Working through edits to a minibinder against a bacterial plasmid stabilization protein

The target is a bacterial plasmid stabilization protein, or possibly one domain of it. Proteins with this name are often the toxin half of a toxin-antitoxin pair.

Target sequence: MRLQWSGKALSDLVRLHEFLAAVNKPAAARVVKSLTAATAGLIANPRIGEKREEFEPGEVRRILVGQYEMRYEIVESTVYVLRLWHTREER

The site is mostly helical. Leu10, Leu13, Val14, Ala21, Ala29 and Val32 of the target give it a greasy face, while Lys8, Arg15, His17, Glu18 and Lys25 bring charge or polarity. Gln4 and Trp5, on a strand, and Gly7 lie at one end. The binder is an 89-residue helical minibinder that meets this surface mainly with its helix 3, helped by a loop and helix 4.

Starting design: MEEARRKVARVLRLLRERGSGRDYERFRRVLERLLARFERRARENGSDPYFQARLQLFLQLLTTIAFDVARGRVDPDIPDSFERLLRPQ

The effect of every edit, like every structure described here, is inferred from a structure prediction model and its interface score, so nothing has been measured and real binding is unknown. Each trial is compared with the baseline, meaning the best design so far, which at first is the starting design.

Trial 1 combines L57Q, D77S, I78K and R84P. The set is predicted to be strongly damaging, and the baseline stays. In the baseline, the binder's Leu57 sits mid-helix 3 against the target's Leu13, Val14, His17 and Val32. On helix 4, Asp77 forms a salt bridge with Lys8, Ile78 touches Gly7, and Arg84 pairs with Glu18. The model no longer places the variant reliably, so its new contacts can't be read. Swapping a greasy residue for a polar one and removing two charged partners plausibly hurts, but the four effects can't be separated.

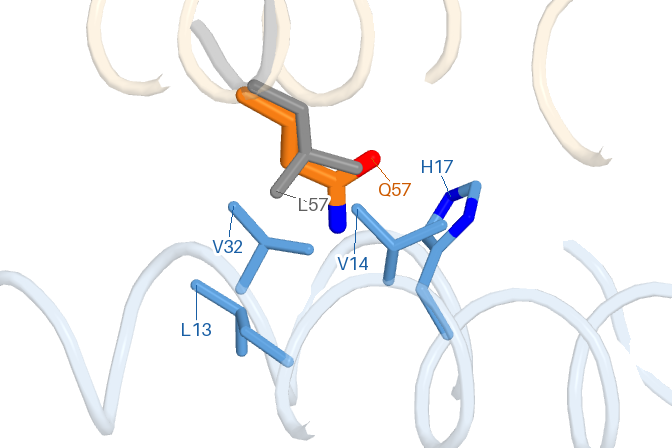
Close-up of L57Q laid onto the earlier design's pose, with the old side chain in gray, the new one in orange and the target's Leu13, Val14, His17 and Val32 in blue. Dashes in these pictures mark polar contacts in a single prediction; the text goes by what most predictions agree on, which may be fewer bonds.

Trial 2 is a single edit, L61V, on helix 3. By the score it is far inferior, so the baseline is unchanged. Leu61 of the binder rests on the target's Leu10. Valine is just as greasy but shorter, and it may fill the space over Leu10 less well. With no dependable pose for the variant, that remains an inference, though the edit stands alone and the loss is clearly its own.

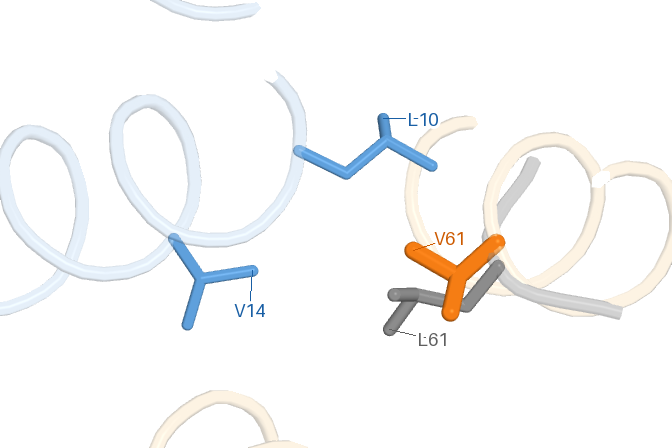
Close-up of L61V laid onto the earlier design's pose, with the target's Leu10 and Val14.

Trial 3 pairs L61K with I78Y. The modelled interaction gets much weaker, and the baseline stands. Leu61 covers the target's Leu10, and Ile78 sits against Gly7. Lysine would bring a positive charge to a greasy contact, which is a likely problem. The tyrosine at 78 is bulkier than isoleucine, but its share of the damage is unknown, as the complex isn't placed with confidence.

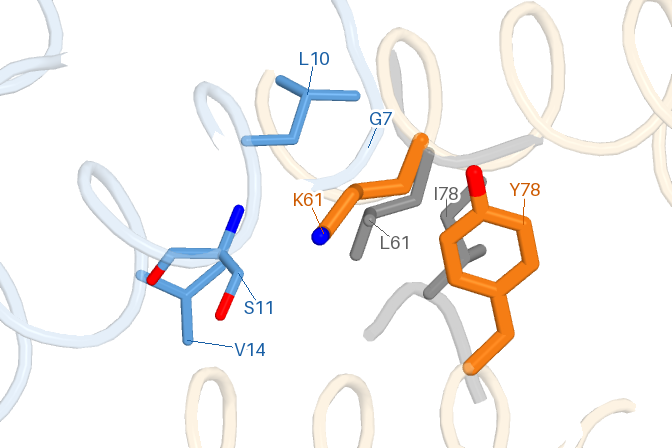
Close-up of L61K and I78Y laid onto the earlier design's pose, with the target's Gly7, Leu10, Ser11 and Val14.

Trial 4 brings R41E and Q56T together. The pair is predicted to be deleterious, to a plain rather than a drastic degree, and isn't carried forward. Arg41, on helix 2, has no steady contact with the target before or after. Gln56, on helix 3, lies against the target's Val32 and Thr36, and the smaller threonine keeps only Val32. Elsewhere, the binder's Arg84 loses its salt bridge with Glu18. That lost charge pairing fits the weaker result, but which edit causes it is unclear.

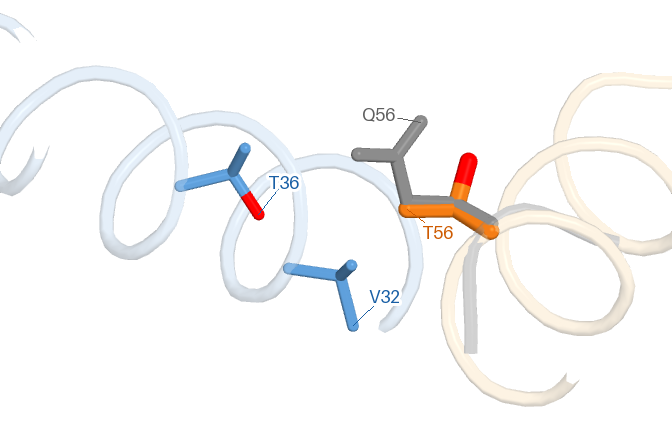
Close-up of Q56T, with the target's Val32 and Thr36.

Trial 5 tests Y50G alone. It is predicted to be severely damaging, and the baseline remains. Tyr50, on helix 3, covers the target's His17, Ala21 and Lys25. Glycine has no side chain to cover anything, which probably explains the loss, and the model can't settle on a binding pose without the tyrosine.

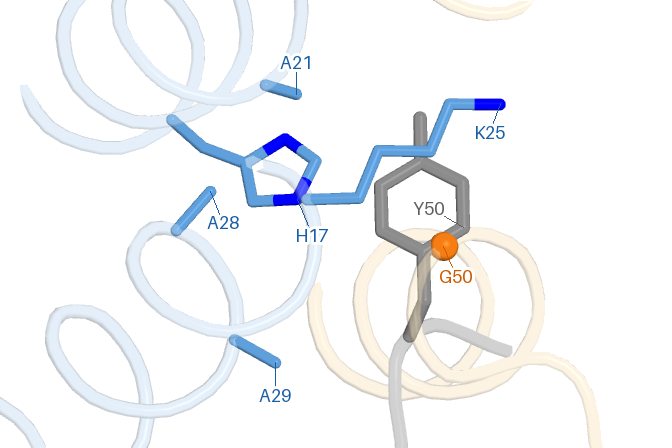
Close-up of Y50G, with the target's His17, Ala21, Lys25, Ala28 and Ala29.

Trial 6 joins Y50D to I78V. This version is much inferior by the score and is dropped. Aspartate could in principle attract the target's Lys25, but it gives up the aromatic ring that Tyr50 lays over His17 and Ala21. Losing that ring is the likelier trouble, given what glycine does at the same position. I78V only trims the side chain near the target's Gly7, and its own effect can't be isolated. The predicted pose is too uncertain to show new contacts.

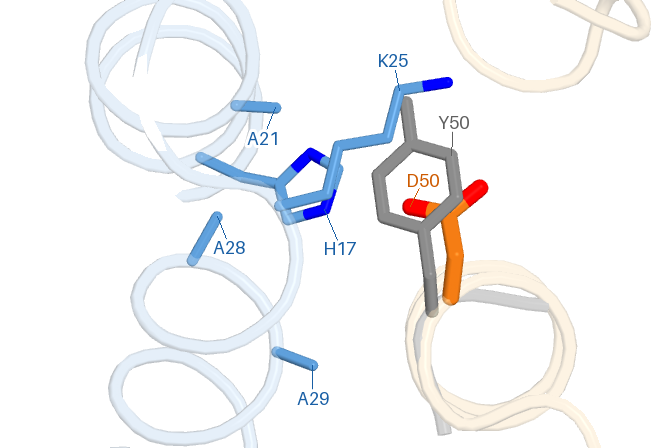
Close-up of Y50D, with the target's His17, Ala21, Lys25, Ala28 and Ala29.

Trial 7 combines G21P with Q56T. The pair is predicted to be beneficial, and it becomes the new baseline. Residue 21, on helix 2, has no steady contact with the target as glycine or as proline. At 56, threonine again keeps Val32 and gives up Thr36. Meanwhile the binder's Thr64 gains a hydrogen bond to the target's Gln4. Proline is stiffer than glycine and may steady the binder itself, but the contacts don't show this, and the credit can't be divided between the two edits.

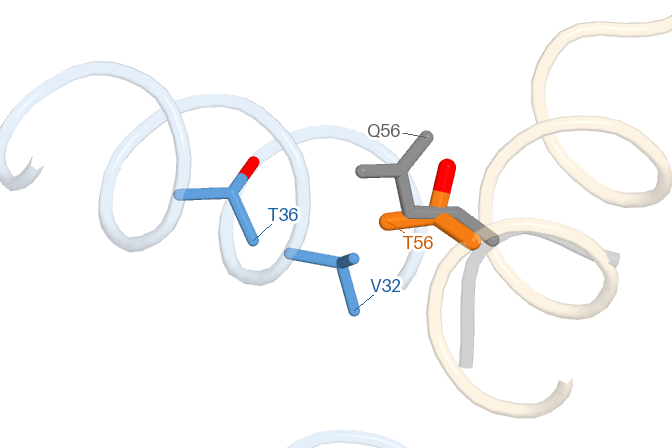
Close-up of Q56T, with the target's Val32 and Thr36.

Trial 8 makes four edits at once: Y50W, L57I, D77Y and R84L. Together they are predicted to be highly deleterious, so the baseline is kept. Trp50 still covers His17 and Lys25 but loses Ala21, and Ile57 keeps Leu13, His17 and Val32 but loses Val14. Tyr77 has no steady contact where Asp77 had its salt bridge with Lys8, and Leu84 holds Val14 but can't pair with Glu18. The binder's Thr56 and Asp75 also lose their contacts with Val32 and Gly7, while Ser81 gains a hydrogen bond to Ser11. Two missing salt bridges are a reasonable suspect, though no single edit can be blamed.

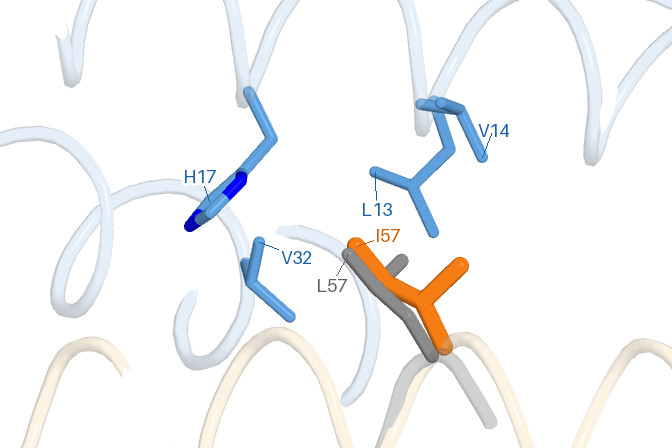
Close-up of L57I, with the target's Leu13, Val14, His17 and Val32.

Trial 9 is F67V, near the end of helix 3. The modelled interaction gets weaker, and the edit is not kept. Phe67 lies against the target's Gln4 and Tyr80, whereas Val67 only grazes Gln4. The hydrogen bond from the binder's Thr64 to Gln4 disappears too. Valine is smaller and has no aromatic ring, so it probably can't cover this edge as phenylalanine does.

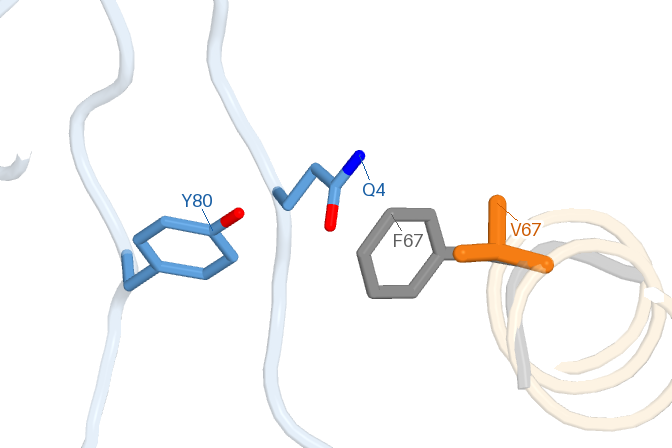
Close-up of F67V, with the target's Gln4 and Tyr80.

Trial 10 goes back to position 50 with Y50F. It is predicted to be advantageous, and the edited design is the new baseline. Phe50 keeps His17, Ala21 and Lys25 of the target and adds Ala28, while the binder's Arg54 gains a hydrogen bond to His17. The edit removes a hydroxyl and keeps the ring, which suits the alanines here. The ring seems to be what this spot needs most.

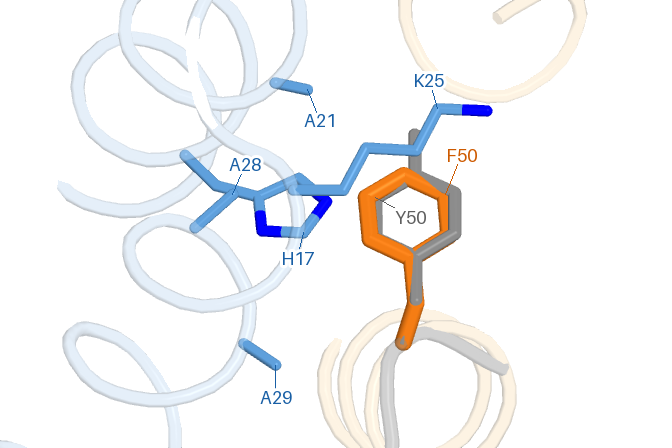
Close-up of Y50F, with the target's His17, Ala21, Lys25, Ala28 and Ala29.

Trial 11 stacks A53V, R54N, L61F and R84G. The combination is far inferior by the score, and the baseline holds. Ala53 fits against the target's Ala29 and Val32, Arg54 contacts His17, Leu61 covers Leu10, and Arg84 reaches Val14, Arg15 and Glu18. Glycine at 84 certainly gives up the charge that pairs with Glu18, and the other edits change size or polarity at contact positions. The model has no trustworthy pose for the result, so the damage can't be assigned.

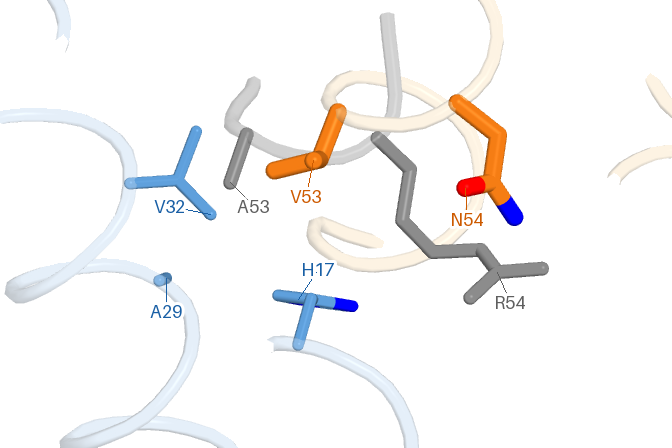
Close-up of A53V and R54N, with the target's His17, Ala29 and Val32.

Trial 12 puts L57D and L61M together. The pair is predicted to be very damaging and goes no further. Asp57 would place a negative charge among the target's Leu13, Val14 and Val32, a poor match for greasy neighbors. Methionine at 61 stays greasy but has a different shape from leucine, and its part is unknown. Here too the binding pose is unreliable.

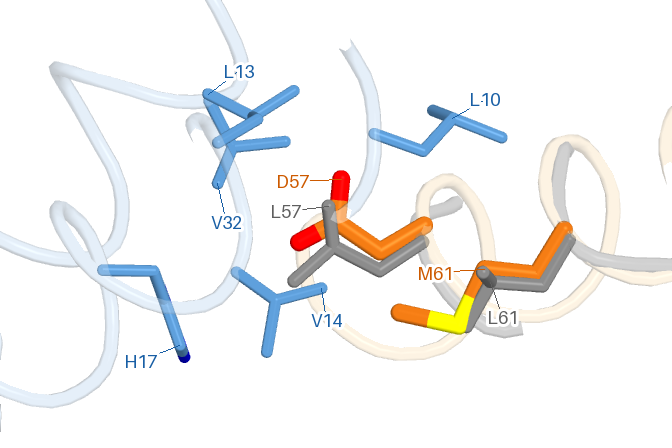
Close-up of L57D and L61M laid onto the earlier design's pose, with the target's Leu10, Leu13, Val14, His17 and Val32.

Trial 13 carries L31V, F50Y, Q60L and D80E. The modelled interaction gets stronger, and this design takes over as the baseline. Tyr50 returns to His17, Ala21 and Lys25, without Ala28. Leu60 lies on both Trp5 and Leu10 of the target, where Gln60 had touched only Leu10. Residue 31, on helix 2, makes no steady contact either way, and Glu80 comes only marginally close to Arg15. Ser81 gains a contact with Val14, but Arg54 loses its hydrogen bond to His17, and Asp75 loses one to the backbone of Lys8. A greasy side chain at 60 suits Trp5 and Leu10, which may help outweigh those losses, but the four edits aren't tested apart.

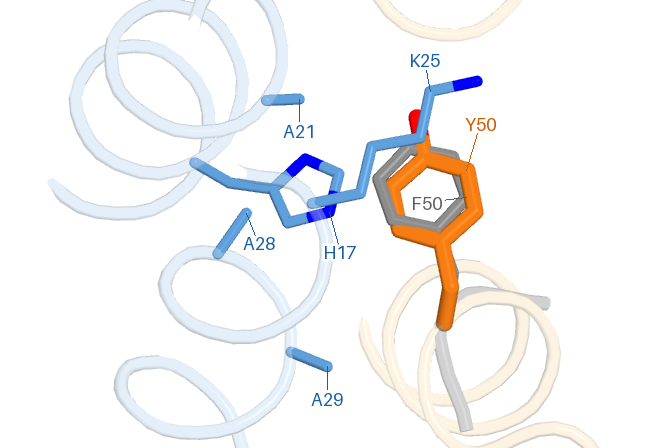
Close-up of F50Y, with the target's His17, Ala21, Lys25, Ala28 and Ala29.

Trial 14 is G46P, in a binder loop. It is predicted to be neutral, so the baseline is left as it is. Neither glycine nor proline at 46 has a steady contact with the target, which is consistent with the lack of any real change.

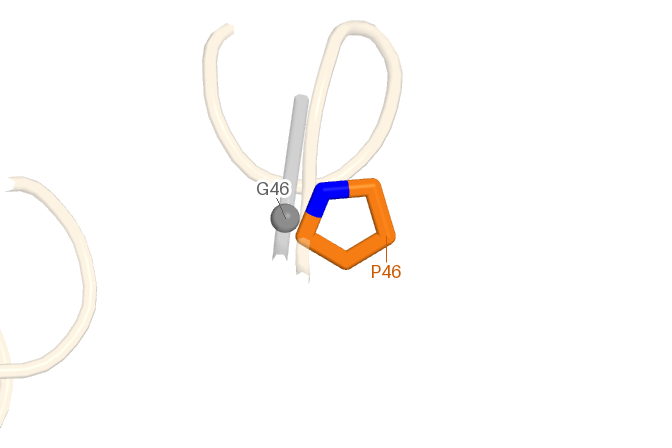
Close-up of G46P, where no target residue is close enough to be drawn.

Trial 15 takes R41E by itself. The edit is predicted to be damaging and is not adopted. Position 41, on helix 2, touches nothing on the target with either residue, so the contacts don't explain the result. The edit does reverse a charge, which could matter at a distance or within the binder, but that is only a possibility.

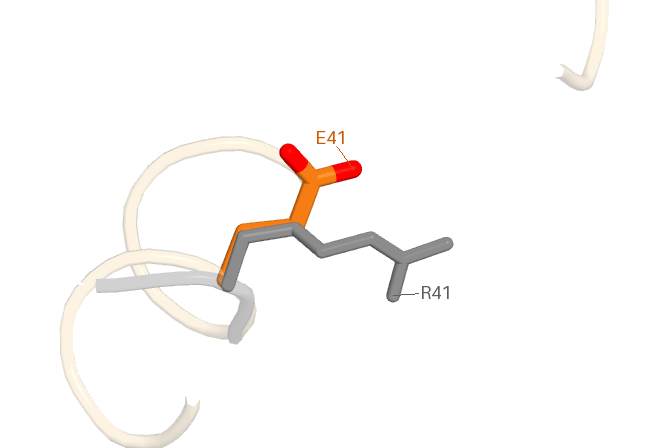
Close-up of R41E, where no target residue is close enough to be drawn.

Trial 16 is D68N, on helix 3. It comes out inferior by the score, and the baseline stays in place. Residue 68 has no steady target contact before or after. Nearby, the binder's Asp75 trades its packing against Gly7 for a hydrogen bond to that residue's backbone, a shift that doesn't clearly account for a loss. Asparagine removes a negative charge, but how that would weaken the interface isn't visible.

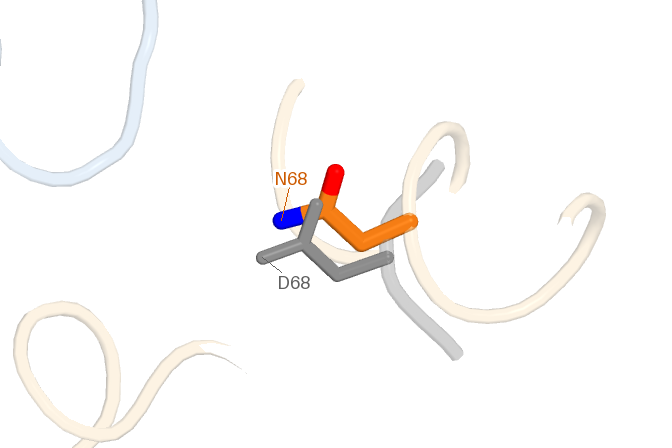
Close-up of D68N, where no target residue is close enough to be drawn.

The overall best is therefore the design from trial 13, which differs from the start by G21P, L31V, Q56T, Q60L and D80E. It is predicted to be far superior to the starting design, and its modelled interface is confident.

Final design: MEEARRKVARVLRLLRERGSPRDYERFRRVVERLLARFERRARENGSDPYFQARLTLFLLLLTTIAFDVARGRVDPDIPESFERLLRPQ

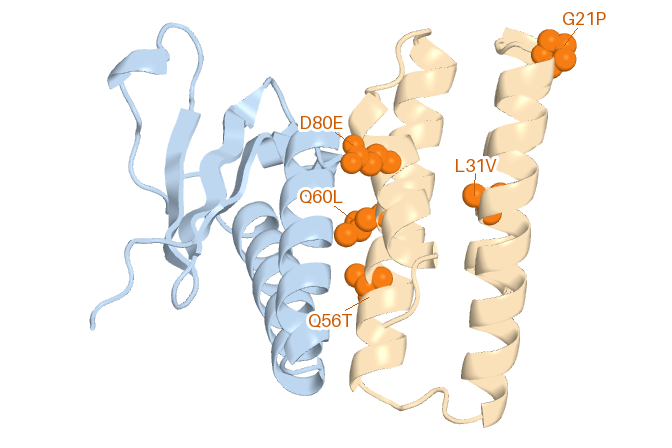
The whole final complex, with the target in pale blue, the binder in pale orange and the side chains that differ from the start shown as orange spheres.

What does this target want from a binder? The predictions favor a greasy stripe along helix 3. Position 50 needs an aromatic ring over His17, Ala21 and Lys25: tyrosine and phenylalanine both serve, glycine fails alone, and aspartate and tryptophan appear only in failing combinations. Position 61 favors leucine over Leu10. Valine fails there by itself, while lysine, phenylalanine and methionine fail in company. Leucine at 57 is the safe choice against Leu13, Val14, His17 and Val32, since every set that replaces it does badly, though none tests it alone. Phenylalanine at 67 is better than valine beside Gln4. Leucine at 60 and threonine at 56 belong to the best design, but neither is proven separately.

On helix 4, the predictions favor keeping a negative charge at 77 for Lys8 and a positive one at 84 for Glu18. In the final model Arg87 also pairs with Glu18. Sets that remove the charges at 77 or 84 fare badly, again without isolating either. What to avoid is polar or charged side chains facing the greasy patch, and loss of the ring at 50. Residues away from the interface deserve care too: R41E and D68N each weaken the prediction without touching the target, while G46P makes no real difference.